The target is a GntR family transcriptional regulator from Anaerococcus: MFLEIDFKSDLPIYEQIRRGIIIGLANGQINPGDKLPSVREMAENIGINLHTVNKAYKLLEADGVLTMDRRYGSLISEEKNAMKDFDADKISGELDYLLAICKLKGLKKEDFINHINKKWENKND

The starting binder is a nanobody of 115 residues: QLQLVESGGGLVQAGGSMRLSCAASRNIDNNIIGWHRQAPGKQRELVAKILGDSTDYADSVKGRFTISRDNTKNTVYLQMNSLKVEDTAVYYCAAAVYRGIYLYWGQGTQVTVSS

Predicted starting complex, target first:
Amino acid sequence: MFLEIDFKSDLPIYEQIRRGIIIGLANGQINPGDKLPSVREMAENIGINLHTVNKAYKLLEADGVLTMDRRYGSLISEEKNAMKDFDADKISGELDYLLAICKLKGLKKEDFINHINKKWENKND
Amino acid sequence: QLQLVESGGGLVQAGGSMRLSCAASRNIDNNIIGWHRQAPGKQRELVAKILGDSTDYADSVKGRFTISRDNTKNTVYLQMNSLKVEDTAVYYCAAAVYRGIYLYWGQGTQVTVSS
């Protein structure tokens, strides 16, 4: 299944780009040291304004996922730097919300654990 | 750095066939691979993409173009049949990540379809 940028989603486009790159790095679709397209090239490729892409790239730089350099472009950072300062309490909070949704939809604990195991081992959608 | 190198382009008569190759410098099993094209004075457009066994095509090429891959060679192919003059373009291979964000691009190969 192909997941695409969703221009009608409640999730802002810059956040979709940010999450897509983070997931891509975690799943081996992107390697440390890779060069990303310039902000201009990316904006043209997606069909969005430069400001939206720049915002995504700045957030990724703050996440430790990439470094923006005027001479060398936007380079994916070393793994040790990625998400280094991410608040672990946010992980727990996001999990609480996700579990609540799963319980209200009637999913069983074992079904949820099986889904996690599949997703953890699988580098694609 | 993932490098993508297109080959197989050239001159072909309308109604003919041509196969493009995209060789990757590393494993691309986890990437969406897309063939894009840009005709003179036109915007670049996606014509075909592949992820695993899933494929998708632009309406303008459905039934005529087939995207496929050989995982043992890190290579993706675009088989183009029943070529038309309007298929004339530079064809680019590109690799995308989650949500179809194309991060890696080849330099392109020219396809010219003569009447």

Residues are numbered sequentially along each chain, not by an antibody scheme. All structures and outcomes here are computed predictions rather than measurements, and real binding may differ.

The site combines the target's N-terminal segment (M1 to I5), a helix spanning Q16 to N27, a loop from Q29 to P37, and a second helix carrying M42 and N45. The nanobody's CDR3 reaches across all four. Its R99 and G100 form backbone hydrogen bonds with target I5 and L3, while its V97, Y98, I101 and L103 cover a largely hydrophobic surface. CDR2 gathers around target F2, and CDR1 meets target Q29 and the C-terminal tail. Binder R26 and Y104 make polar contacts with target D34. Each variant is compared with its parent, the best design up to that point.

The first edit, S54Y in CDR2, makes predicted binding weaker. The serine lies against target F2, and the tyrosine does the same without finding another partner. Two aromatic rings can pack well together, but only with suitable geometry, and the unchanged contact does not explain the loss.

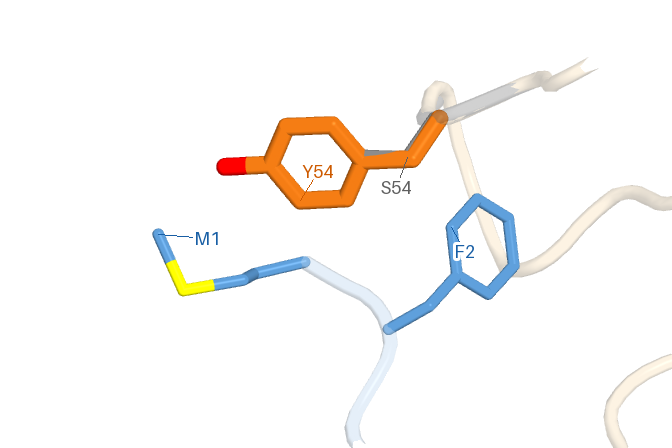
The S54Y edit beside target M1 and F2, with the old side chain in gray, the new one in orange and target residues in blue. Dashes in these pictures mark polar contacts in a single prediction; the description keeps to bonds found in a majority of the models.

With N30D in CDR1, the nanobody is predicted to bind far worse. The asparagine hydrogen bonds to the backbone of target N27 and to target N124, and rests against K123 and N124 in the tail. Aspartate keeps only the bond from its own backbone to target Q29. The two side chains are nearly the same shape, so the likely cause is chemical: a neutral amide that can donate hydrogen bonds becomes a charged carboxylate that cannot.

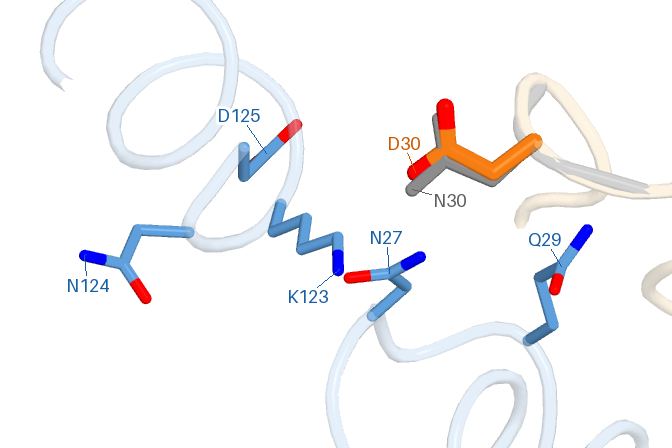
N30D with target N27, Q29, K123, N124 and D125.

In CDR3, R99P comes out far behind in the prediction. The arginine lies along target E4 and hydrogen bonds to its backbone, while also pairing main chain to main chain with target I5. The proline variant cannot be placed on the target with confidence. Proline lacks a backbone NH and restricts the chain's angles, either of which could disrupt that pairing.

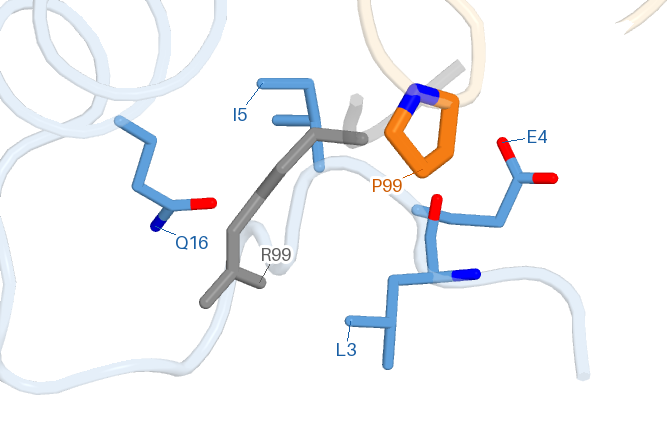
R99P laid onto the parent's pose, near target L3, E4, I5 and Q16.

Predicted binding is weaker for L51I in CDR2. The leucine contacts target F2, whereas the isoleucine contacts target N124. Elsewhere, binder S54 loses target F2, binder Y98 loses target L3, and binder R99 loses its bond to the backbone of target E4. Moving the side chain's branch point closer to the backbone seems to shift the fit well beyond the edited position.

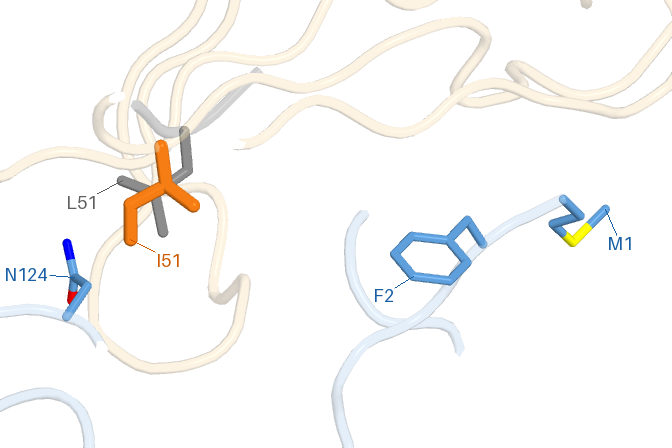
L51I with target M1, F2 and N124.

The CDR1 variant D29G is predicted to bind worse. The aspartate's backbone hydrogen bonds to target N124, but the glycine makes no lasting contact. Glycine has the backbone atoms needed for that bond, so its added flexibility may be letting the loop drift.

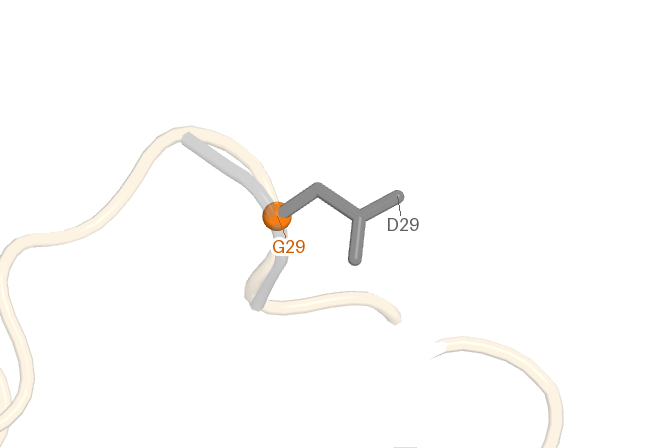
D29G, with no target residue near enough to be drawn.

R99G, back in CDR3, is predicted to bind better. Glycine gives up both of the arginine's contacts with target E4 and keeps the backbone pairing with target I5. That suggests the pairing is the valuable part, and that accommodating a long, charged side chain here costs more than its contacts return. R99G is carried forward, and this variant becomes the parent.

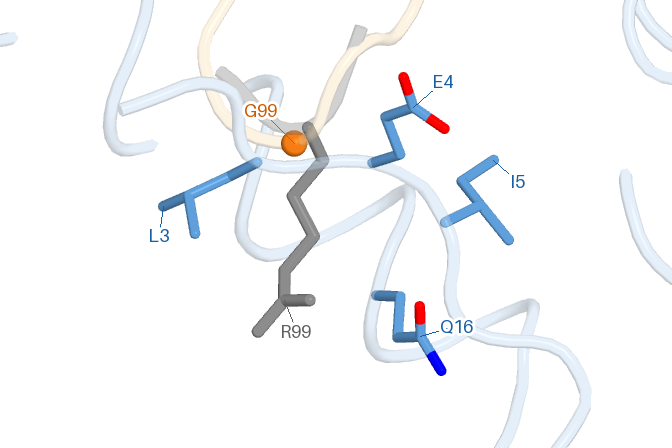
R99G with target L3, E4, I5 and Q16.

T55I in CDR2 leaves predicted binding about the same. Threonine and isoleucine both only graze target F2, so the extra hydrophobic surface probably has little to bury itself against. The parent keeps T55.

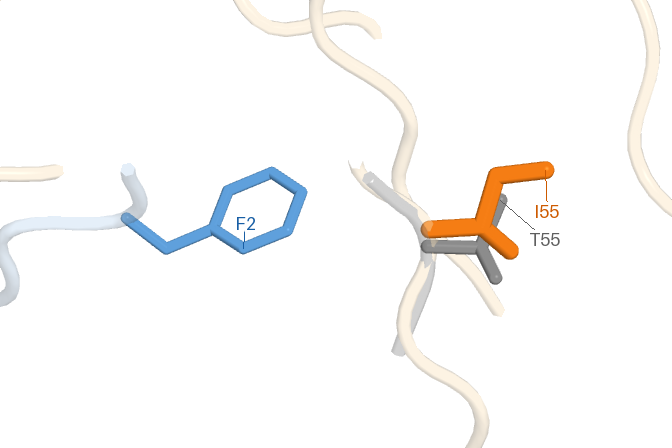
T55I beside target F2.

The CDR3 edit I101G makes predicted binding much weaker. In the parent, the isoleucine sits among target I5, I17, G20 and M42, bridging the N-terminal segment and both helices. With glycine there, the prediction finds no dependable binding arrangement. Removing the side chain presumably leaves this hydrophobic patch unfilled and loosens the loop as well.

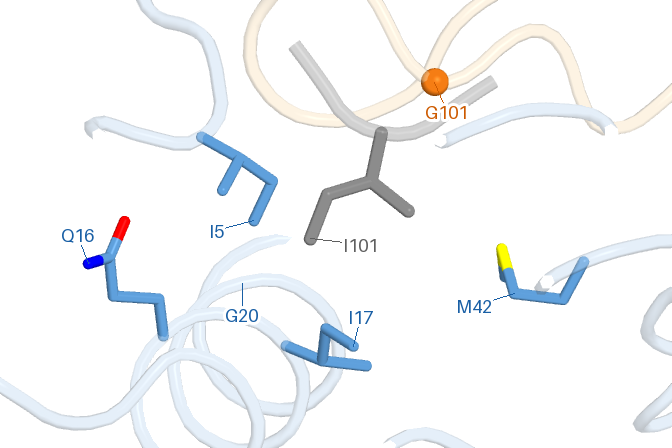
I101G among target I5, Q16, I17, G20 and M42.

Two residues along, L103P comes out far behind the parent in the prediction. The leucine covers target I30, L36, P37 and M42, a nonpolar cluster well suited to a branched aliphatic side chain. How the proline variant would dock is uncertain. Proline is also nonpolar, but it has less reach and may distort the CDR3 backbone.

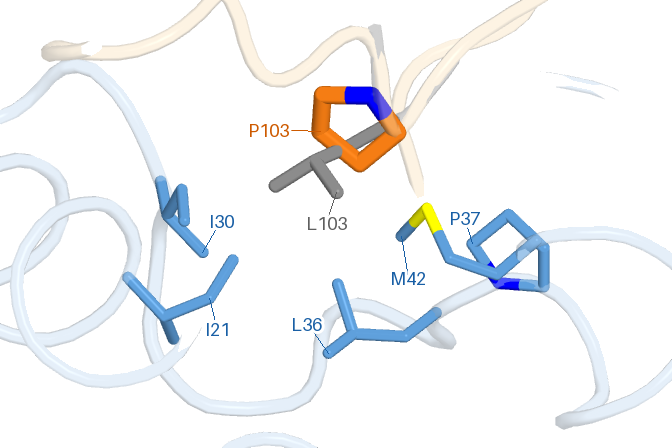
L103P with target I21, I30, L36, P37 and M42.

Between those two positions, Y102L is predicted to bind much worse. The tyrosine only brushes target P37, M42 and N45, yet the leucine variant has no reliable placement on the target. Such light contacts do not account for so large an effect. The ring may support the shape of CDR3, a role that would be missed by looking only across the interface.

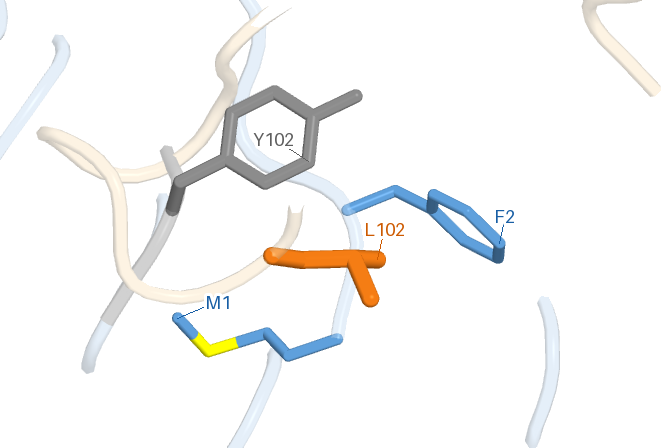
Y102L with target M1 and F2.

With G99N in CDR3, predicted binding is stronger. Asparagine preserves the backbone pairing with target I5 and adds a hydrogen bond to the backbone of target Q16. Binder V97 also gains contact with target G20 and G24, whose lack of side chains allows a close approach to the helix. A short, neutral amide appears able to reach this helix without crowding it. The variant carrying N99 becomes the parent.

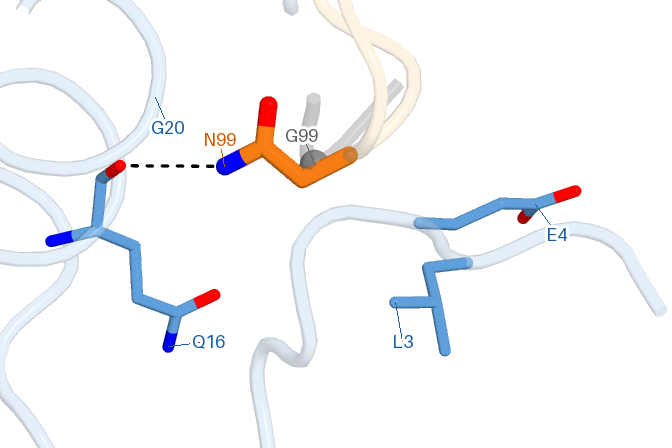
G99N with target L3, E4, Q16 and G20.

Near the start of CDR3, A96H comes out far behind in the prediction. The alanine makes only marginal contact with target Q29, and the histidine variant settles into no trustworthy pose. There may be too little room for a ring here, either within the nanobody or against the target.

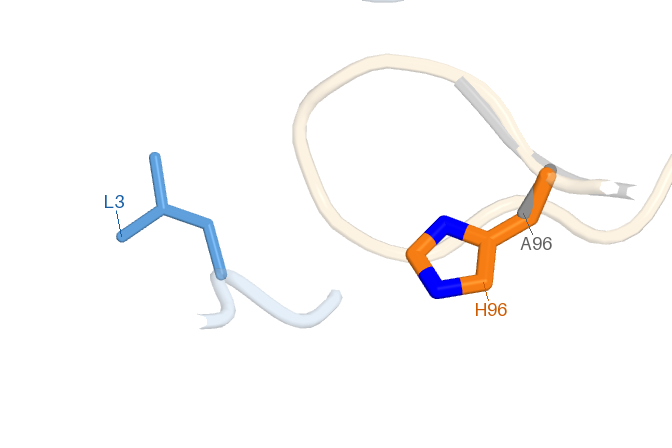
A96H near target L3.

The CDR3 variant N99Y is predicted to bind far worse than its parent. Tyrosine keeps the pairing with target I5 and lies against target E4 and Q16, but the hydrogen bond to the Q16 backbone is gone. Binder V97 loses target G20, although binder N30 regains a bond to the backbone of target N27 that the parent lacks. The bulky ring plausibly holds CDR3 off the helix, and its new packing does not appear to compensate.

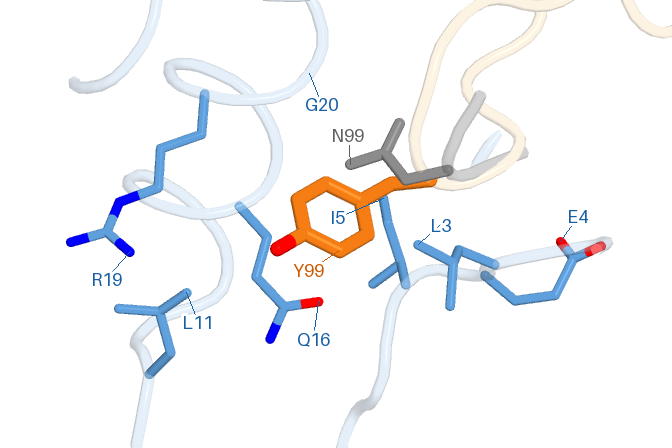
N99Y with target residues including E4, I5, Q16, R19 and G20.

At the neighboring position, G100L gives much weaker predicted binding. The glycine pairs with the backbone of target L3, whereas the leucine holds no consistent contact. Binder framework residue R44 also loses a hydrogen bond to target N45, while binder N30 picks up its bond to target N27. Despite the hydrophobic surroundings, the pairing probably depends on glycine's small size or on the backbone angles it permits.

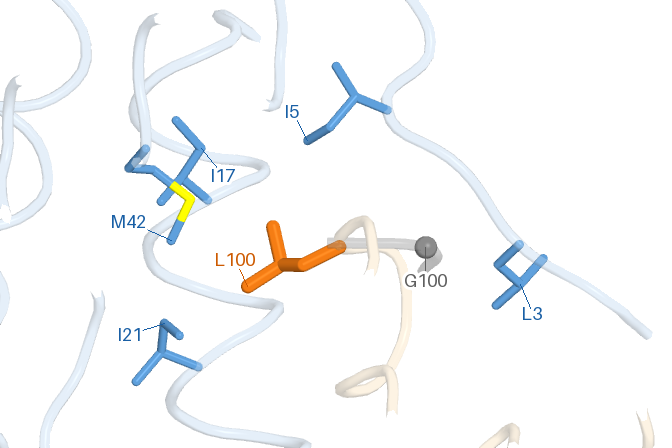
G100L among target L3, I5, I17, I21 and M42.

N31Q, in the binder's CDR1, comes out behind in the prediction. Both amides rest on target Q29 and hydrogen bond to its backbone, and binder N30 gains the bond to target N27. These contacts leave the result unexplained, though the longer glutamine may pay more to hold still for the same interaction.

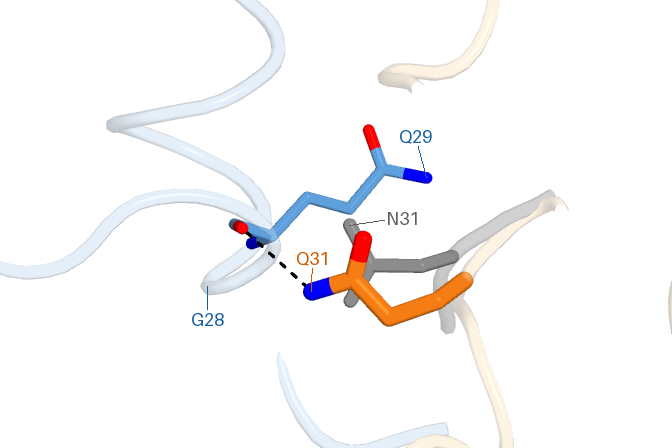
N31Q beside target G28 and Q29.

For N99H in CDR3, predicted binding is far weaker. Histidine loses both the pairing with target I5 and the bond to target Q16, and merely skims target E4, I5, Q16 and G20. Binder V97 loses target G20, and binder D56 loses target F2. As with tyrosine, a ring seems to fit poorly where asparagine sits comfortably.

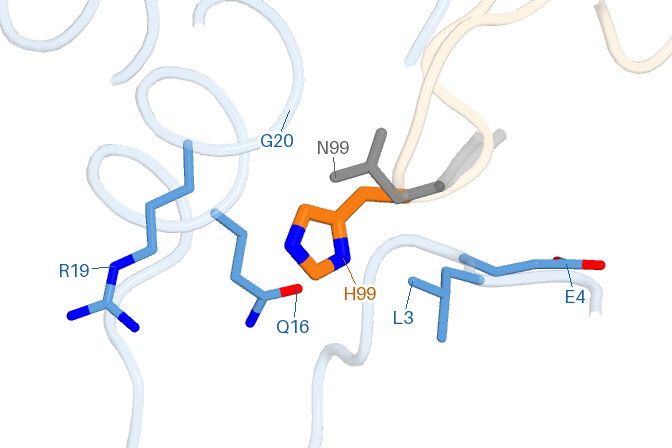
N99H with target L3, E4, Q16, R19 and G20.

The best design overall is the parent carrying N99: QLQLVESGGGLVQAGGSMRLSCAASRNIDNNIIGWHRQAPGKQRELVAKILGDSTDYADSVKGRFTISRDNTKNTVYLQMNSLKVEDTAVYYCAAAVYNGIYLYWGQGTQVTVSS

It differs from the start only by R99N, reached through R99G and then G99N. It is predicted to bind far better than the starting nanobody, and its interface is modelled with confidence.

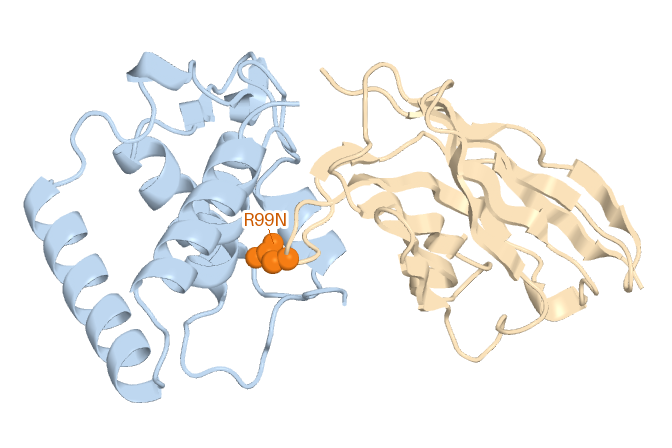
The whole final complex, with the target in pale blue, the binder in pale orange and the side chain changed by R99N as orange spheres.

Against this target, the predictions favor a CDR3 that pairs its backbone with target L3 and I5 while covering the adjacent hydrophobic surface. That means glycine at binder position 100 and a compact residue at 99, with asparagine the best of those tried, probably because it also bonds to the backbone of target Q16. Arginine is less suitable there, and proline, tyrosine and histidine each fall far behind their parents. Binder I101 and L103 supply the branched aliphatic side chains for the patch around target I17, L36 and M42. Binder A96 and Y102 are best left small and aromatic, respectively, even though they hardly meet the target. Binder V97 and Y98, and the R26 and Y104 contacts with target D34, remain in the final interface, but no variant tests them.

Outside CDR3, the predictions favor keeping binder D29, the asparagines at binder positions 30 and 31 beside target Q29, and binder L51 and the small S54 against target F2. Binder position 55 accepts either threonine or isoleucine. The edits to avoid are those that put proline into the contacting stretch of CDR3, strip away its hydrophobic side chains, add bulk at binder positions 96, 99 or 100, or place a negative charge at binder position 30.